Researcher: The nanobody covers a patch of strand, loop and helix on thioredoxin from Actinomycetes. Here are the two chains.

Target: MATTELTADTIQKTITENDIVLVDFWADWCGPCKRFGPIFEQSSESHPDVVHAKVDTEAEQQLAAELQITSIPTLMAFREGILVFNQAGALPAPALEQVVDAVKALDMDDVRAQIAAAGAAQS

Starting nanobody: QVQLVESGGGLVQPRGSLRLSCAASGFTKPPLSMSWYRQAPGKEREMVSTIYSAGDETNYSDSVKGRFTISRDNAKNTVYLHMNSLKPEDTAVYYCNATFLYGNPWGQGTQVTVSS

Here is the predicted structure of the unmutated complex.
Amino acid sequence: MATTELTADTIQKTITENDIVLVDFWADWCGPCKRFGPIFEQSSESHPDVVHAKVDTEAEQQLAAELQITSIPTLMAFREGILVFNQAGALPAPALEQVVDAVKALDMDDVRAQIAAAGAAQS
Amino acid sequence: QVQLVESGGGLVQPRGSLRLSCAASGFTKPPLSMSWYRQAPGKEREMVSTIYSAGDETNYSDSVKGRFTISRDNAKNTVYLHMNSLKPEDTAVYYCNATFLYGNPWGQGTQVTVSS
């Protein structure tokens, strides 16, 4: 199965309703995005248990601004609705595979505990 | 707490060379990647180069390809940016950035100035 397009209206539902969601922020004018696209597509076929989604930053300029996308391509990964990876740049295929494996290996109870501790410390 | 400390910046003549260092500490698992960014006065911060923990994969912006080389020394938890053939347009504050799962800490930056 190929990648899915997301918009400002659909991104929250997708992130909330799926265990792991990868999001590729891209645009047609972006040369490195064109190099990353095939890598991301191959990952979507190798990992059908992971949602691979794309956001066209030209069509979704406000969403990109709200997520502080300042360069493209940018890859974000969400697990159980939590942003757990955010990196600009066209990842080489081995790096993307490592990201997927690392996200799958997360202990989400530990991640949530660390987030809660950080929030309490800010009080 | 992760700490990134950049060093090696300075004043250099055109076509000169510098090596920047970013020493990383305060983590139990190594970062997934380490990057150099730069910000010139009045411009937005831009990615310069990234080195990934997966293999020896690296990435460079088009403006520095062939002139800059990123490398790492895992024993020292240090990433280097070897800058050659420097131009006045390379003048900027250079920042180290690490990518972890759920964290992207930044260093304080080191100034590189290429005189005209």

Modeller: That patch mixes greasy side chains with glutamines and exposed backbone. Numbering is sequential along each chain, not by an antibody scheme. All structures and outcomes here are computed, with nothing measured in a lab.

Researcher: What about Phe100Val with Asn104Ser, in the binder's CDR3?

Modeller: Phe100 grazes target Val84, and Asn104 hydrogen-bonds to the backbone of target Asn86. The variant is predicted to bind more weakly and has no reliable placement. Serine may be too short for that bond, but either mutation could be responsible.

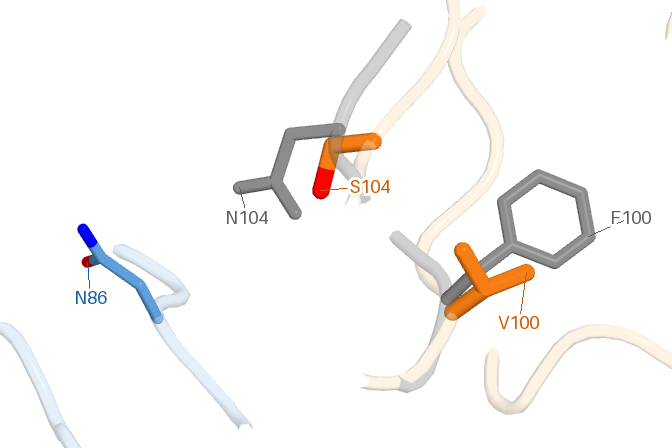
Asn104Ser and Phe100Val near target Asn86, with old side chains gray, new ones orange and target residues blue. These views use one predicted model apiece and draw its polar contacts as dashes; the text goes by what most predictions agree on, which may be fewer bonds.

Researcher: And Glu57Asp in CDR2?

Modeller: Glu57 rests against target Pro92 and Pro94. Predicted binding is about the same. The shorter aspartate reaches only Pro92, suggesting that the Pro94 contact adds little. We keep the starting design.

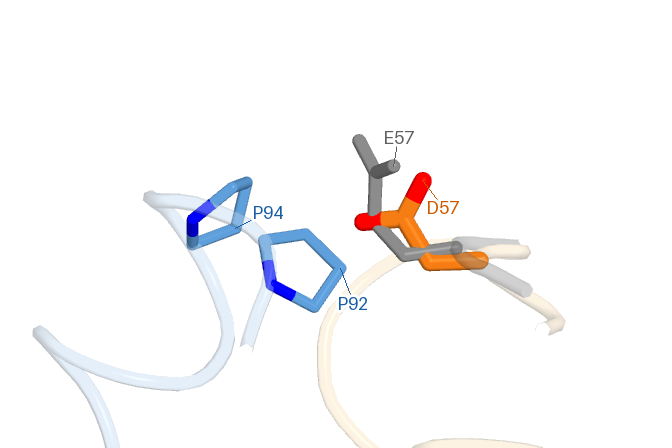
Glu57Asp beside target Pro92 and Pro94.

Researcher: Ser53Asp in CDR2 together with Tyr102Val in CDR3?

Modeller: Ser53 hydrogen-bonds to target Gln98. Tyr102 pairs its backbone with target Val84, touches Val84, Val111 and Gln114, and hydrogen-bonds to Gln114. This variant is predicted to bind far more tightly and becomes the best design so far.

Asp53 keeps the bond and also nestles against Gln98. Val102 retains the backbone pairing and trades Gln114 for target Ile115, while binder Leu101 gains target Val103. A compact side chain may seat the loop better, though this pair cannot apportion credit.

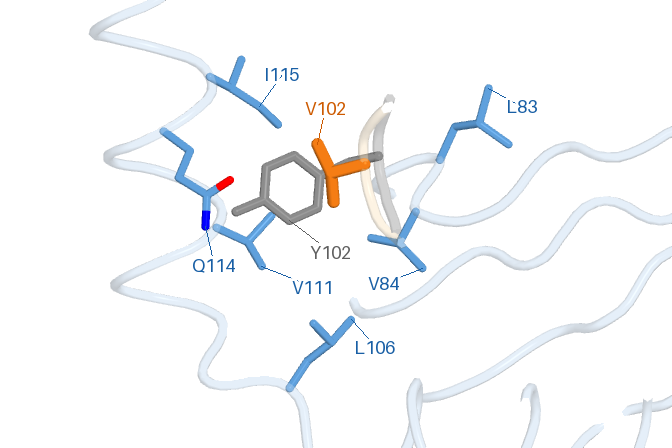
Tyr102Val among target Val84, Val111, Gln114 and Ile115.

Researcher: What does Gly103Ile do next door?

Modeller: Binder Gly103 has no lasting contact with the target. The variant is a better predicted binder, so we carry it forward. Ile103 only brushes target Gln114, but binder Thr99 gains a hydrogen bond to target Gln87. Replacing flexible glycine may steady CDR3.

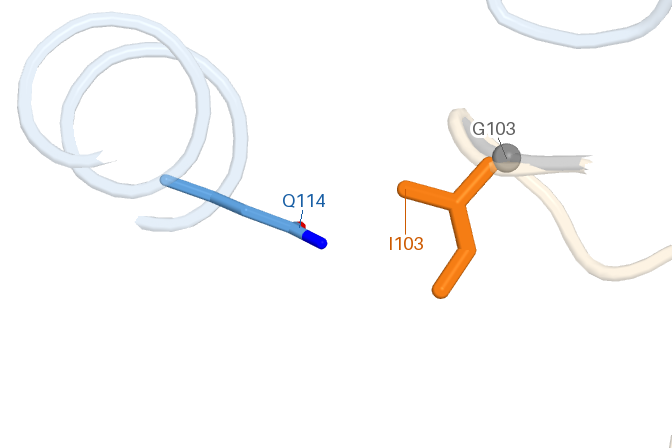
Gly103Ile near target Gln114.

Researcher: And Val102Phe?

Modeller: Val102 now pairs with the backbone of target Val84 and sits against Val84 and Val111. Phenylalanine makes a much poorer predicted binder, and valine stays. The same contacts persist, so they don't explain the drop; the ring may simply be too bulky.

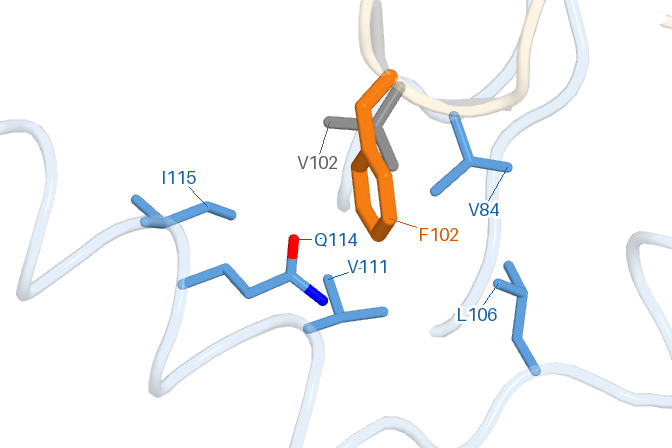
Val102Phe among target Val84, Leu106, Val111 and Ile115.

Researcher: How about Ser35Asn in CDR1 with Phe100Lys?

Modeller: Ser35 skims target Gln87, and Phe100 lightly touches target Val84 and Phe85. The pair is predicted to bind much more weakly. Asn35 gains a hydrogen bond to Gln87 and Lys100 adds a faint touch on target Gln114, but binder Val102 stops packing against Val84. A charge beside this greasy patch may unsettle the loop, though Asn35 could share the blame.

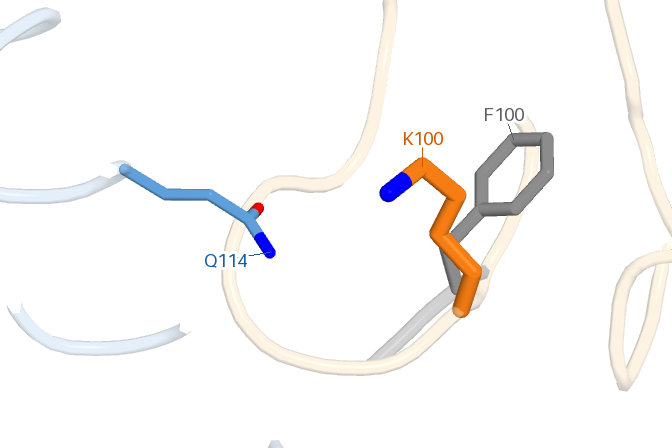
Phe100Lys near target Gln114.

Researcher: Asp56Gly combined with Glu57Asp?

Modeller: In CDR2, Asp56 holds no stable target contact, and Glu57 lies on target Pro92. The variant is predicted to bind more tightly, and both mutations join the best design so far. Contacts at these positions are unchanged and offer no explanation. Glu57Asp alone was neutral in the starting design, so Gly56 may be easing the turn, but it is never tested alone.

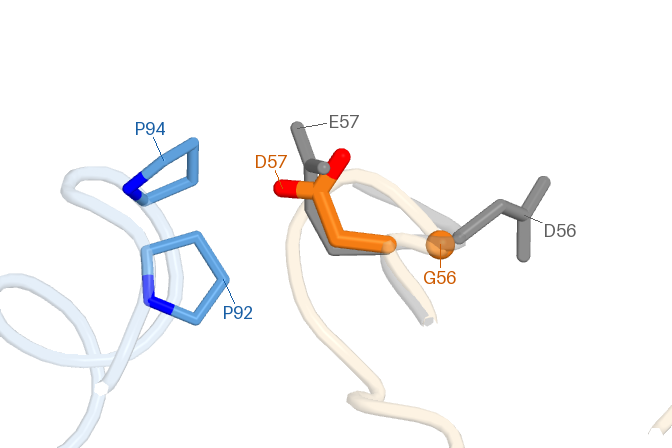
Glu57Asp and Asp56Gly near target Pro92 and Pro94.

Researcher: What happens with Leu32Gly in CDR1 and Leu101Phe in CDR3?

Modeller: Leu32 leans on target Phe85 and Gln98, while Leu101 fits among target Phe85, Ala102, Val103 and Leu106. The result is a far poorer predicted binder, with no dependable docking position. Glycine removes a hydrophobic contact and phenylalanine may crowd its site; either could do the damage.

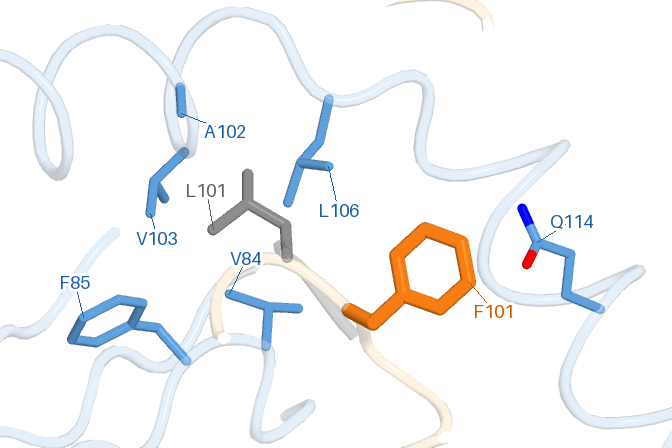
Leu101Phe among target Phe85, Ala102, Val103 and Leu106.

Researcher: And Gly55Tyr in CDR2?

Modeller: Gly55 just reaches target Pro94. With tyrosine, the nanobody is predicted to bind more weakly. The ring does settle against Pro94, so the contacts don't account for the loss. Perhaps the turn accommodates a large residue poorly.

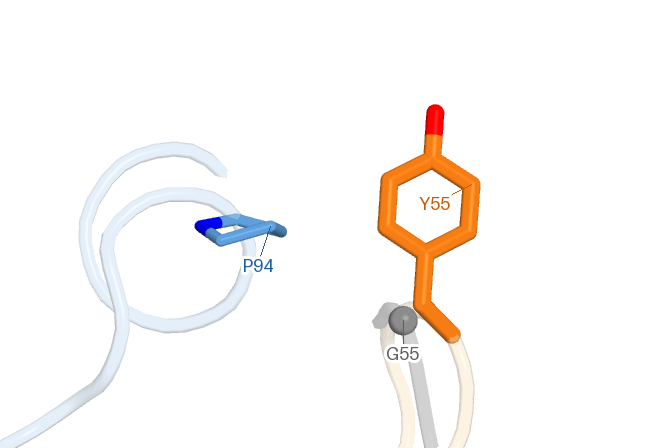
Gly55Tyr beside target Pro94.

Researcher: Thr50Ser with Asp57Thr, in the same loop?

Modeller: Thr50 has a glancing contact with target Gln87, and Asp57 rests on target Pro92. Together they give a much poorer predicted binder. Both contacts survive, leaving the cause unclear. Thr50's methyl group might support the loop, or the acid at 57 might matter.

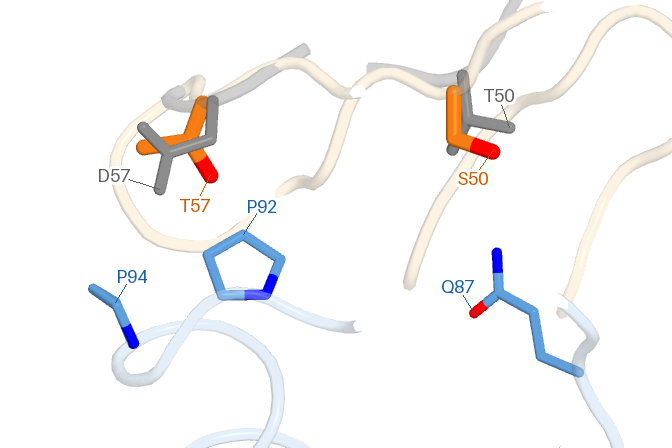
Asp57Thr and Thr50Ser near target Gln87, Pro92 and Pro94.

Researcher: What if Val102Tyr restores the original residue?

Modeller: Val102 has its backbone bond to target Val84 and its packing on Val84 and Val111. The reversal is predicted to bind far more weakly. Tyrosine keeps the backbone bond, touches target Leu106, Val111, Gln114 and Ile115, and hydrogen-bonds to Gln114, but no longer packs on Val84. This isolates a preference for valine. Since phenylalanine also fares badly, ring size is a likelier problem than the hydroxyl.

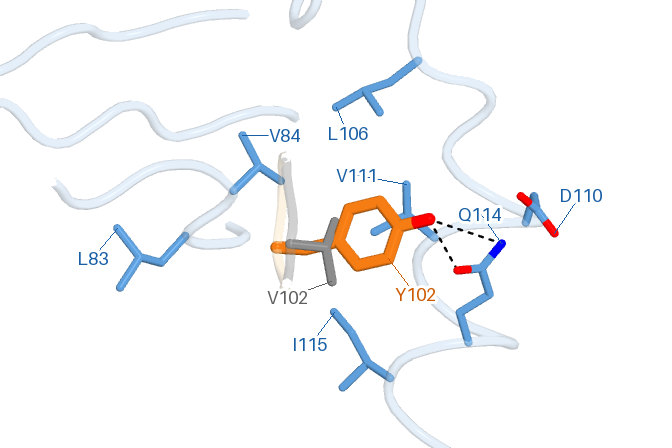
Val102Tyr among target Val84, Leu106, Val111, Gln114 and Ile115.

Researcher: Gly55Ala with Asn59Ser?

Modeller: Gly55 brushes target Pro94, and Asn59, also in CDR2, hydrogen-bonds to the backbone of target Ala90. Predicted binding hardly changes, so neither mutation is kept. Ala55 sits against Pro94, while Ser59 loses hold of the target. Both changes may be minor, or they may cancel.

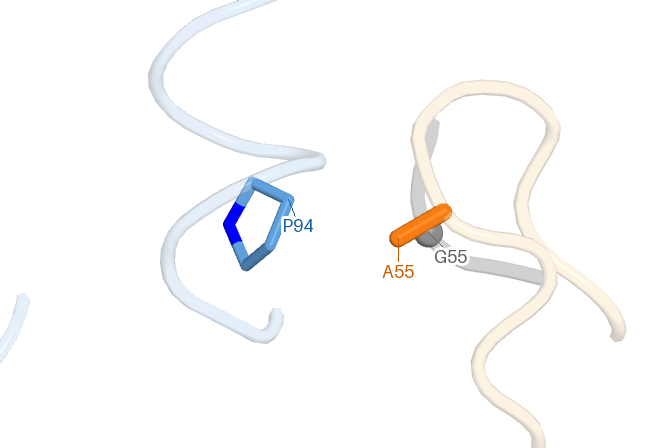
Gly55Ala beside target Pro94.

Researcher: And Thr50Ile with Leu101Gln?

Modeller: Thr50 grazes target Gln87, and Leu101 occupies the hydrophobic site around target Phe85 and Leu106. This variant is predicted to bind much more weakly, and its placement is uncertain. A polar amide probably suits that site badly, although the bulkier Ile50 could contribute.

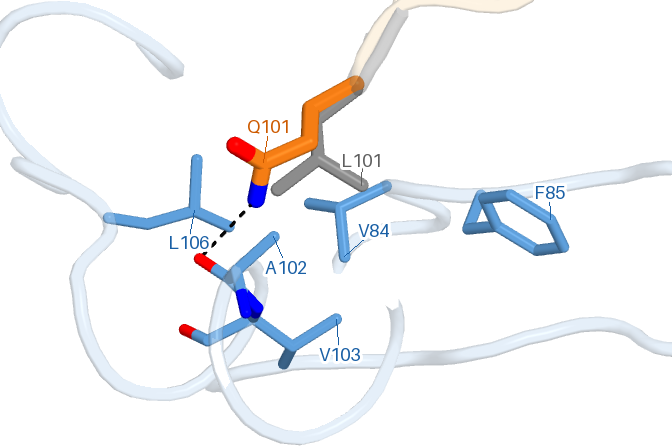
Leu101Gln among target Phe85, Ala102, Val103 and Leu106.

Researcher: Leu32Gly paired with Gly55Ala?

Modeller: Leu32 contacts target Phe85 and Gln98, and Gly55 skims target Pro94. It is a far poorer predicted binder, for which no convincing arrangement emerges. Ala55 was tolerated alongside Ser59, so losing the leucine's packing is the likelier cause.

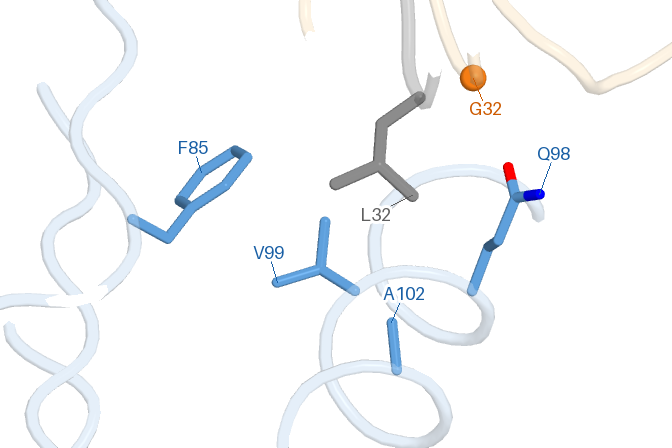
Leu32Gly near target Phe85 and Gln98, with the variant laid onto the earlier design's pose.

Researcher: What about Asp53Ser with Val102Tyr?

Modeller: Asp53 bonds to and lies against target Gln98, while Val102 meets target Val84 and Val111. The double reversal is predicted to bind far more weakly. Ser53 keeps only a faint touch on Gln98. Tyr102 retains the Val84 and Val111 contacts, reaches target Leu106 and hydrogen-bonds to target Gln114. Tyrosine alone already causes a large drop, so Asp53's own worth remains unsettled.

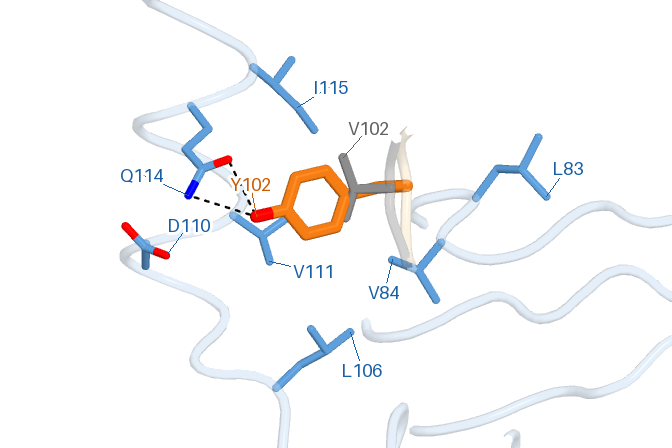
Val102Tyr surrounded by target Val84, Leu106, Val111 and Gln114.

Researcher: And Ala54Asn in CDR2?

Modeller: Ala54 tucks against target Pro94 and Gln98, with a backbone hydrogen bond to Gln98. Asparagine yields a much poorer predicted binder. It touches target Pro94 and Ala95 but lets go of Gln98, and binder Asp53 loses its packing there too. The larger side chain probably pushes the loop off that part of the helix.

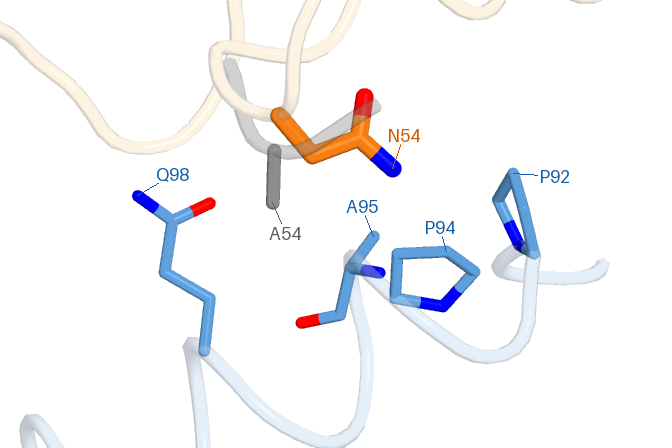
Ala54Asn among target Pro94, Ala95 and Gln98.

Researcher: Which design is best overall?

Modeller: The one carrying Ser53Asp, Asp56Gly, Glu57Asp, Tyr102Val and Gly103Ile. It is predicted to bind far more tightly than the start, with a confidently modelled interface.

Final nanobody: QVQLVESGGGLVQPRGSLRLSCAASGFTKPPLSMSWYRQAPGKEREMVSTIYDAGGDTNYSDSVKGRFTISRDNAKNTVYLHMNSLKPEDTAVYYCNATFLVINPWGQGTQVTVSS

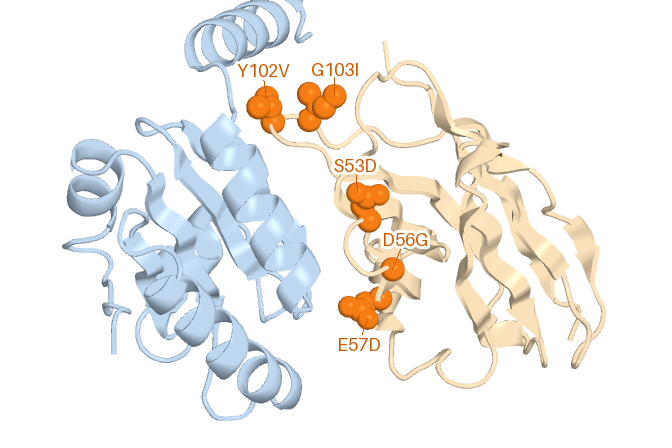
The whole final complex, with the target pale blue, the binder pale orange and side chains that differ from the start as orange spheres.

Researcher: So what does this target want from a binder?

Modeller: The predictions favor aliphatic side chains on its hydrophobic patch: binder Leu32 and Leu101 around target Phe85, and a compact Val102 paired with target Val84. Isoleucine at binder 103 is preferred to glycine.

Along the target's helix, they favor a small Ala54 beside Asp53, both holding target Gln98, then a small residue at 55 and the Gly56 and Asp57 combination. Binder Tyr52 covers target Pro92 and Ala95, and binder Ser33 and Thr99 meet target Gln87, though none of those three is varied.

They disfavor aromatic rings at binder 102, tyrosine at 55 and asparagine at 54. On the less certain evidence of paired mutations, avoid stripping Leu32 or replacing Thr50, Phe100 or Leu101. Fit appears to matter more here than added contacts.